The target was small ribosomal subunit protein bS20 from Candidatus Marinimicrobia.

Target sequence: MPVKKTIAKRIRQAEKSEQYNRHYKSMLKTSIKKVLAAQDKTTAEPLLRAATAVIDKVVTKGVIHRNKGANQKERIQRYFSKLS

Starting nanobody, numbered sequentially along the chain: DVQLVESGGGLVQPGGSLRLSCAASGRTFDIPAIGWFRQAPGKAREFVVAIEWSGSTSDAVSLEGRFTISRDNAKNTVYLQINSLRPEDTAVYYCASAVLFLYDPRNVEEEFDYWGQGTLVTVSS

Here is the predicted structure of the unmutated complex.
Amino acid sequence: MPVKKTIAKRIRQAEKSEQYNRHYKSMLKTSIKKVLAAQDKTTAEPLLRAATAVIDKVVTKGVIHRNKGANQKERIQRYFSKLS
Amino acid sequence: DVQLVESGGGLVQPGGSLRLSCAASGRTFDIPAIGWFRQAPGKAREFVVAIEWSGSTSDAVSLEGRFTISRDNAKNTVYLQINSLRPEDTAVYYCASAVLFLYDPRNVEEEFDYWGQGTLVTVSS
């Protein structure tokens, strides 16, 4: 009985953590896609700011490592710099 | 968006080698990671290997070092070198790209957004 309850608790905690991470990863992916869909700096600038804030939030929540966050910021900033 | 076209599949003898190609076209900025999956007859599609724009690679645990991924940025092409081919490697091989790739082995397929049509590799016996 106690071993089965401990296993069930670990399963529930793993499922909750997995759902939490999927939520933030999906939000991050959506923010990045919006920047990459913009075709000029006027449209892209507010999207870039929003995506940067999402990256910082996702890093702070521990869903992704700060090095991954920095890579994504570099990526979207590079895209932005090439727009008219 | 991104279009992916696989090539290089075919019939090969056990112990042989093949190199698969995945040619990407469209917005090259949108290809942060390219990966290979395979689907054997009657089985679920499984992750094989991926490479990020940084050059970092991520392999499925069961590869045993027989699969090597590489990227030619000048040609926007990713290669999968398969060595020591076995009959169980018979499958349709797909390349796919991910806008965001964080490699979660339990959910890796969900991370990929664009998919090629697949190329058939048959290892005879």

All structures, and all verdicts on whether a swap helped, harmed or spared binding, came from computation rather than measurement.

The first step put tyrosine in place of the binder's Arg27 and proline in place of Asp113, and predicted affinity fell. Arg27, in CDR1, had hydrogen-bonded to the target's Tyr79 and the backbone of Leu36, while Asp113, in CDR3, had formed salt bridges with target Lys29 and Lys33. Neither replacement held a lasting contact, so either loss could have been responsible.

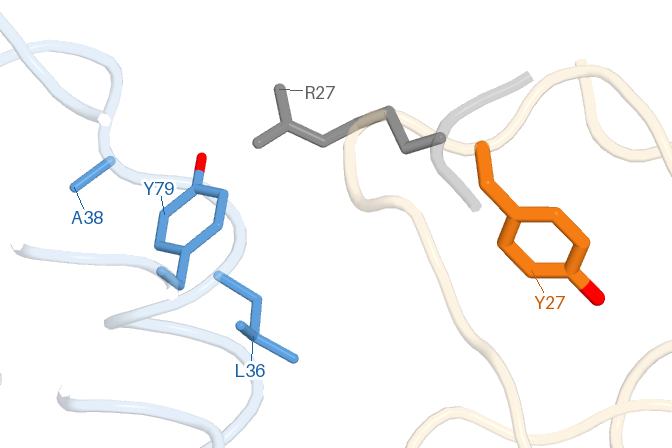
Tyrosine (orange) in place of Arg27 (gray), with target Leu36, Ala38 and Tyr79 in blue. Each close-up shows one of several predicted models, with close polar atoms joined by dashes; the description keeps to bonds found in a majority of the models.

With the starting design still the baseline, serine in place of Phe29 and tyrosine in place of Glu111 were together predicted to weaken binding. Serine only grazed target Tyr79 and Lys82, against which the phenyl ring had rested. In CDR3, a backbone hydrogen bond to target Lys29 gave way to packing against Lys25.

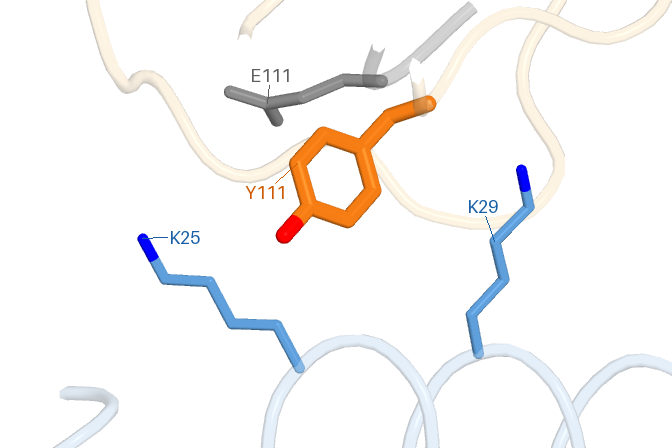
Tyrosine in place of Glu111, beside target Lys25 and Lys29.

Tyrosine in place of Leu100 had a negative predicted effect. This CDR3 leucine had nestled against the target's helical residues Leu28, Lys29 and Gln72. The variant could not be positioned reliably, leaving a poor fit of the larger ring as a conjecture.

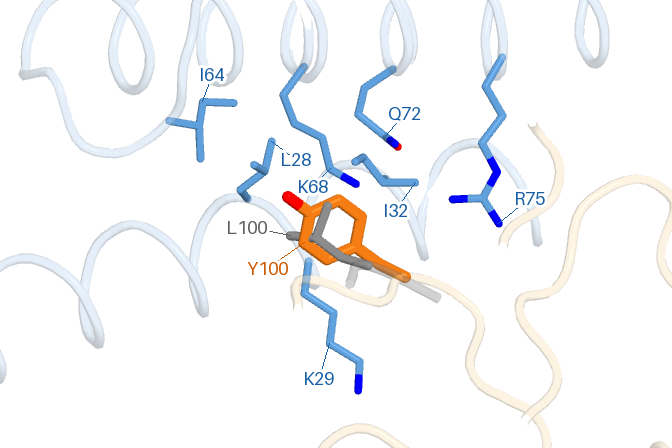
Tyrosine in place of Leu100, among target Leu28, Lys29, Ile32 and Gln72.

Leucine in place of Phe29 left predicted affinity about level, and the baseline stood. The packing against target Tyr79 and Lys82 disappeared, which suggested that it had contributed little.

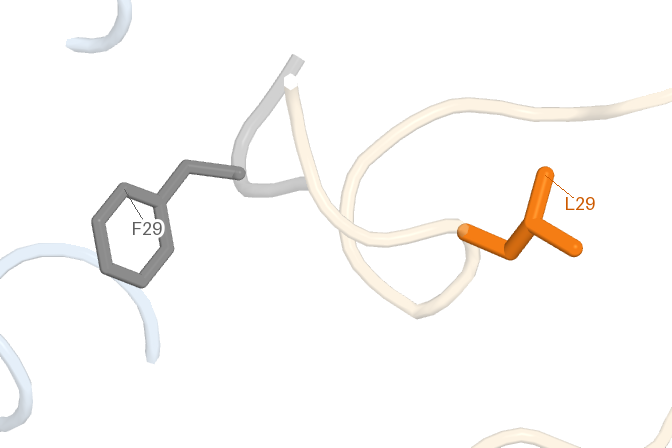
Leucine in place of Phe29, with the old binder overlaid on the new pose and no target residue near enough to draw.

With arginine in place of Leu100, the nanobody was predicted to bind far more weakly. No dependable model of the complex emerged, but a long cationic side chain plausibly suited neither the target's nonpolar Leu28 nor its positive Lys29.

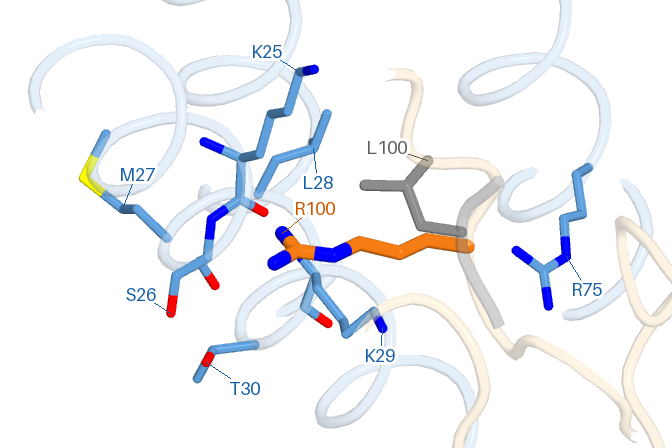
Arginine in place of Leu100, overlaid on the earlier pose near target Lys25, Leu28 and Lys29.

Tryptophan in place of Phe29 made little difference to predicted binding and was not kept. The larger ring did not maintain the contacts with target Tyr79 and Lys82, again implying that aromatic packing here was dispensable.

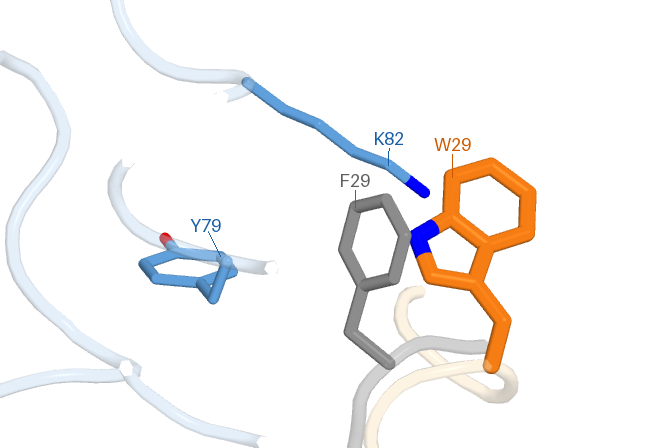
Tryptophan in place of Phe29, with target Tyr79 and Lys82.

The next step combined isoleucine in place of Pro32 with lysine in place of Leu100, and predicted affinity fell sharply. Pro32, in CDR1, had merely brushed target Arg75, whereas Leu100 had been well packed. The earlier arginine result cast suspicion on the lysine, although the swaps were not separated and the variant's placement was uncertain.

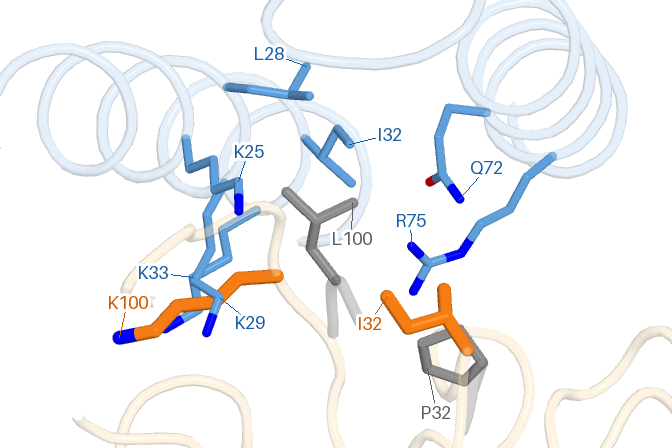
Isoleucine in place of Pro32 and lysine in place of Leu100, overlaid on the earlier pose near target Leu28, Lys29 and Arg75.

Tyrosine in place of Asp113 was predicted to weaken binding greatly. It removed the carboxylate that had paired with target Lys29 and Lys33. That lost attraction was a likely cause, though the new arrangement was too uncertain to interpret.

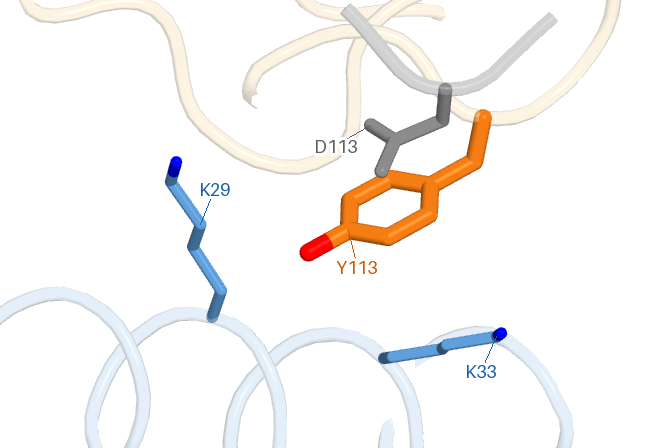
Tyrosine in place of Asp113, with target Lys29 and Lys33.

For proline in place of Leu100, the predicted effect was strongly negative. Proline lacks leucine's reach and restricts the backbone, so it may have both given up the packing against target Leu28, Lys29 and Gln72 and distorted the loop. No trustworthy pose was available to confirm either.

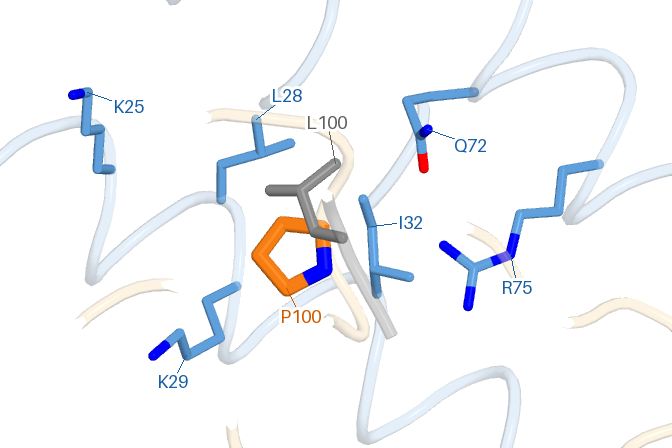
Proline in place of Leu100, with target Leu28, Lys29 and Gln72.

With serine in place of Asp30 and glycine in place of Pro32, the nanobody was predicted to bind more tightly, and this became the baseline. Asp30 had only skimmed target Leu36 and Arg75, but Ser30 made a backbone hydrogen bond to Arg75. Glycine, like proline, hardly met that arginine. A more flexible CDR1 may have allowed the bond, though neither swap could be credited alone.

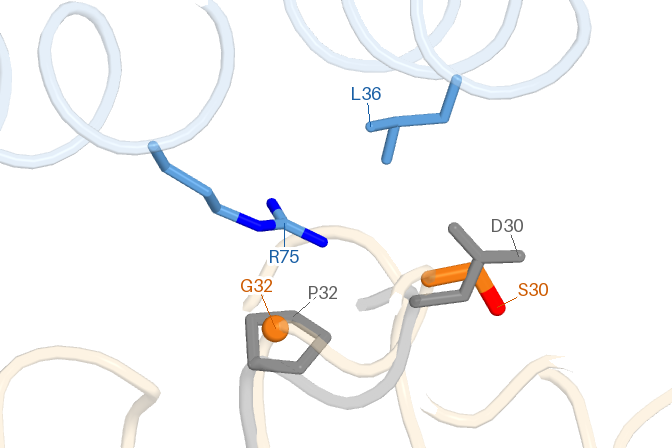
Serine in place of Asp30 and glycine in place of Pro32, near target Leu36 and Arg75.

Tyrosine in place of Asp104 was predicted to bind about as well as the new baseline and was set aside. This CDR3 position exchanged a salt bridge with target Lys25 for packing against the same lysine and a hydrogen bond to the backbone of target Val63, apparently an even trade.

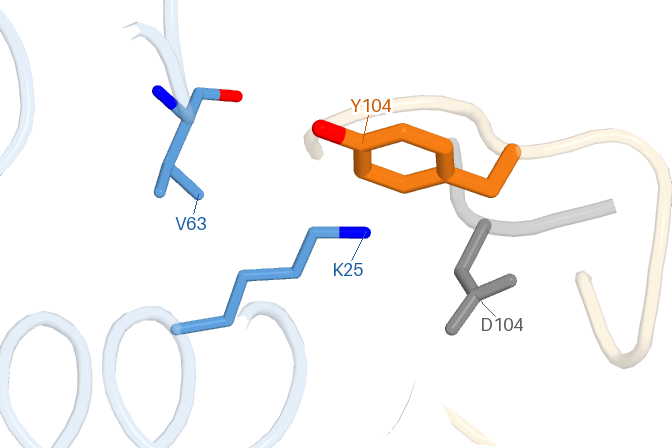
Tyrosine in place of Asp104, with target Lys25 and Val63.

Predicted affinity rose with glutamate in place of Phe29, and the swap joined the baseline. The phenylalanine had by then lain against target Leu36 and Tyr79, and glutamate kept only the Tyr79 contact. The contacts therefore did not explain the gain, though general attraction to a target rich in lysine and arginine might have.

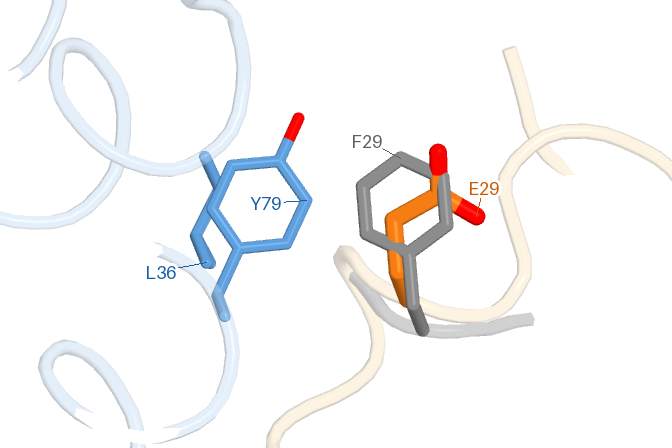
Glutamate in place of Phe29, with target Leu36 and Tyr79.

Glutamate in place of both Val99 and Asp113 gave a design predicted to bind much worse. Position 99 still lay against target Lys33 and kept its backbone hydrogen bond to Arg75, while position 113 still paired with target Lys29. These unchanged CDR3 contacts offered no reason for so large a loss.

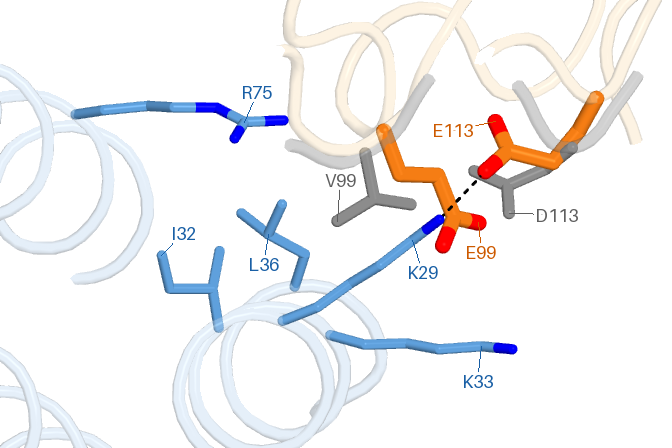
Glutamates in place of Val99 and Asp113, near target Lys29, Lys33 and Arg75.

Serine in place of Glu29, together with aspartate in place of Trp53, lowered predicted affinity. The CDR2 tryptophan had spread across target Glu74, Arg75 and Arg78, whereas aspartate scarcely reached Arg78. Serine also loosened the contact with target Tyr79. A new backbone hydrogen bond from binder Phe101 to target Lys68 and a salt bridge from Asp113 to target Lys33 evidently did not compensate.

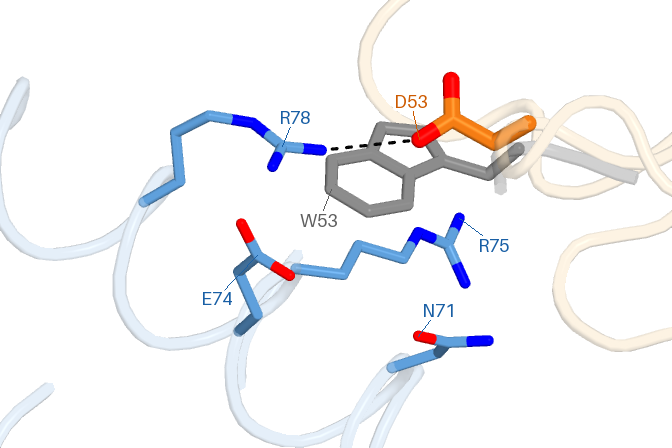
Aspartate in place of Trp53, with target Asn71, Glu74, Arg75 and Arg78.

Arginine in place of Gly32 and glutamine in place of Asp104 were predicted to weaken binding severely. The new arginine pressed against target Arg75, bringing like charges together, and glutamine reduced the salt bridge with target Lys25 to simple packing. The binder's Glu29 and Trp53 lost packing too, suggesting a disturbance that spread beyond the swapped sites.

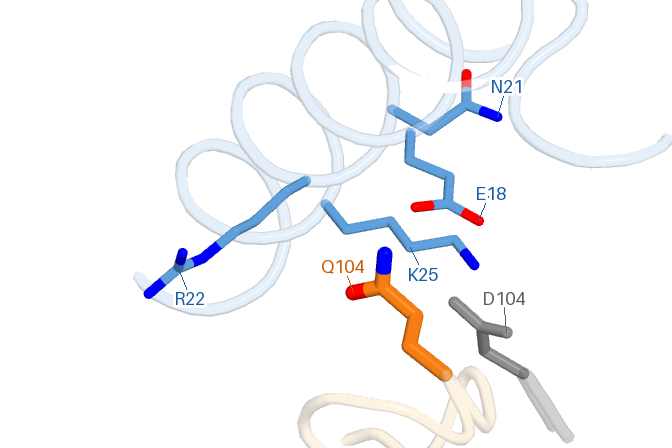
Glutamine in place of Asp104, with target Glu18, Asn21, Arg22 and Lys25.

Aspartate in place of Trp53, this time with threonine in place of Arg106, had a negative predicted effect. The binder shifted, and aspartate formed a salt bridge with target Arg75 where the indole had packed. In CDR3, a salt bridge with target Glu18 gave way to a hydrogen bond with Arg22. Further polar contacts appeared elsewhere, but seemingly could not repay what was removed.

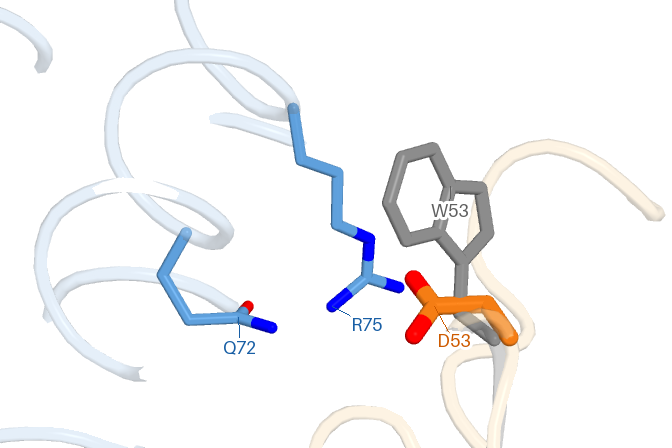
Aspartate in place of Trp53, near target Gln72 and Arg75, with the old binder overlaid on the new pose.

With glutamine in place of Ser54, the design was predicted to bind more weakly. The small CDR2 serine had fitted against target Asn71, while glutamine made only glancing contact with Arg75. The binder's neighbouring Trp53 also lost its packing, so the longer side chain may have dislodged it.

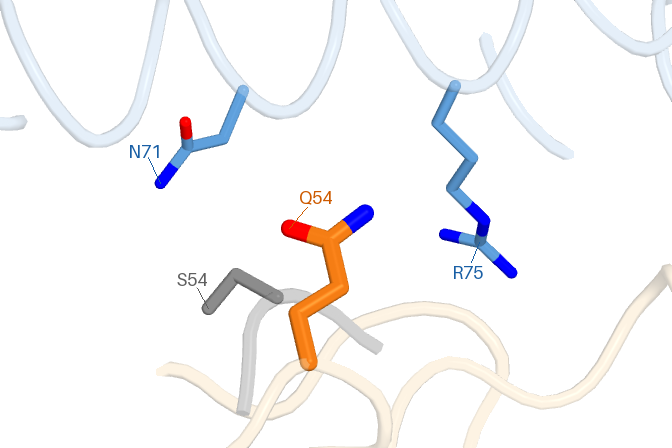
Glutamine in place of Ser54, with target Asn71 and Arg75.

Aspartate in place of Leu100 sent predicted affinity steeply down. In the baseline, leucine sat against target Leu28, Lys29, Ile32 and Gln72. Aspartate instead made a salt bridge with target Lys68, a hydrogen bond to Gln72 and a backbone hydrogen bond to Lys29. These probably could not offset the lost nonpolar packing and the cost of stripping water from a charge.

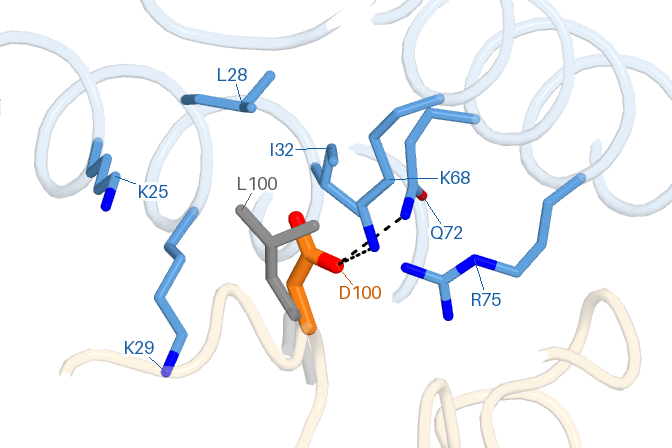
Aspartate in place of Leu100, among target Leu28, Lys29, Ile32, Lys68 and Gln72.

Asparagine in place of Leu100 also yielded a design predicted to bind far worse. Though neutral and close to leucine in size, it kept only the packing against target Lys29. Together with the other swaps here, this pointed to a need for both leucine's shape and its hydrophobicity.

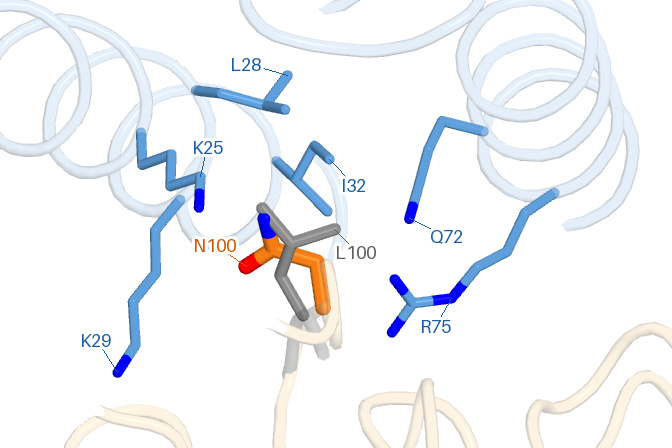
Asparagine in place of Leu100, with target Leu28, Lys29, Ile32 and Gln72.

The best design overall carried glutamate in place of Phe29, serine in place of Asp30 and glycine in place of Pro32. It was predicted to bind far better than the starting nanobody, with moderate confidence in the modelled interface.

Final sequence: DVQLVESGGGLVQPGGSLRLSCAASGRTESIGAIGWFRQAPGKAREFVVAIEWSGSTSDAVSLEGRFTISRDNAKNTVYLQINSLRPEDTAVYYCASAVLFLYDPRNVEEEFDYWGQGTLVTVSS

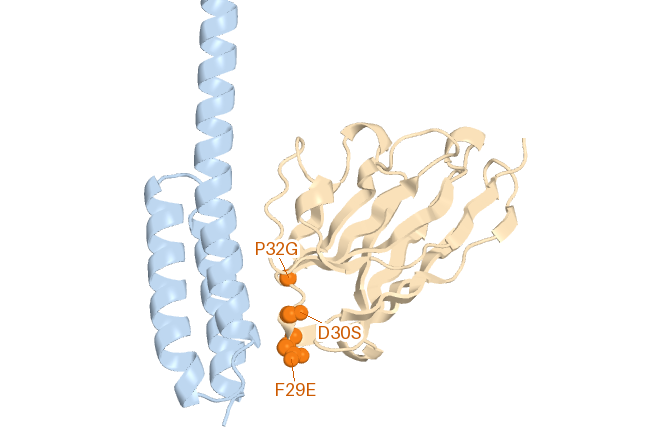
The whole final complex, with the target pale blue, the binder pale orange and the side chains that differ from the start as orange spheres.

The predictions favored, above all, leucine at binder position 100, seated against target Leu28 and Ile32. Tyrosine there was unfavorable, and charged residues, asparagine and proline much more so. Around it, the preferred binder met a largely basic surface with acids, notably Asp113 against target Lys29. Asp104 paired with target Lys25 but could give way to tyrosine, and the pairing of Glu52 with target Lys68 went untested.

In CDR2, the predictions favored a broad tryptophan at 53, lying across target Glu74, Arg75 and Arg78, with a small serine beside it at 54. In CDR1, they favored glutamate over a hydrophobic residue at 29, along with the Ser30 and Gly32 pair near target Arg75. Keeping the binder's Arg27, Val99, Arg106 and Glu111 looked prudent, as did avoiding a positive charge at 32, although that evidence, like the evidence for Trp53, came from combined swaps. New salt bridges and hydrogen bonds were predicted to be a poor exchange for the packing of Leu100 and Trp53.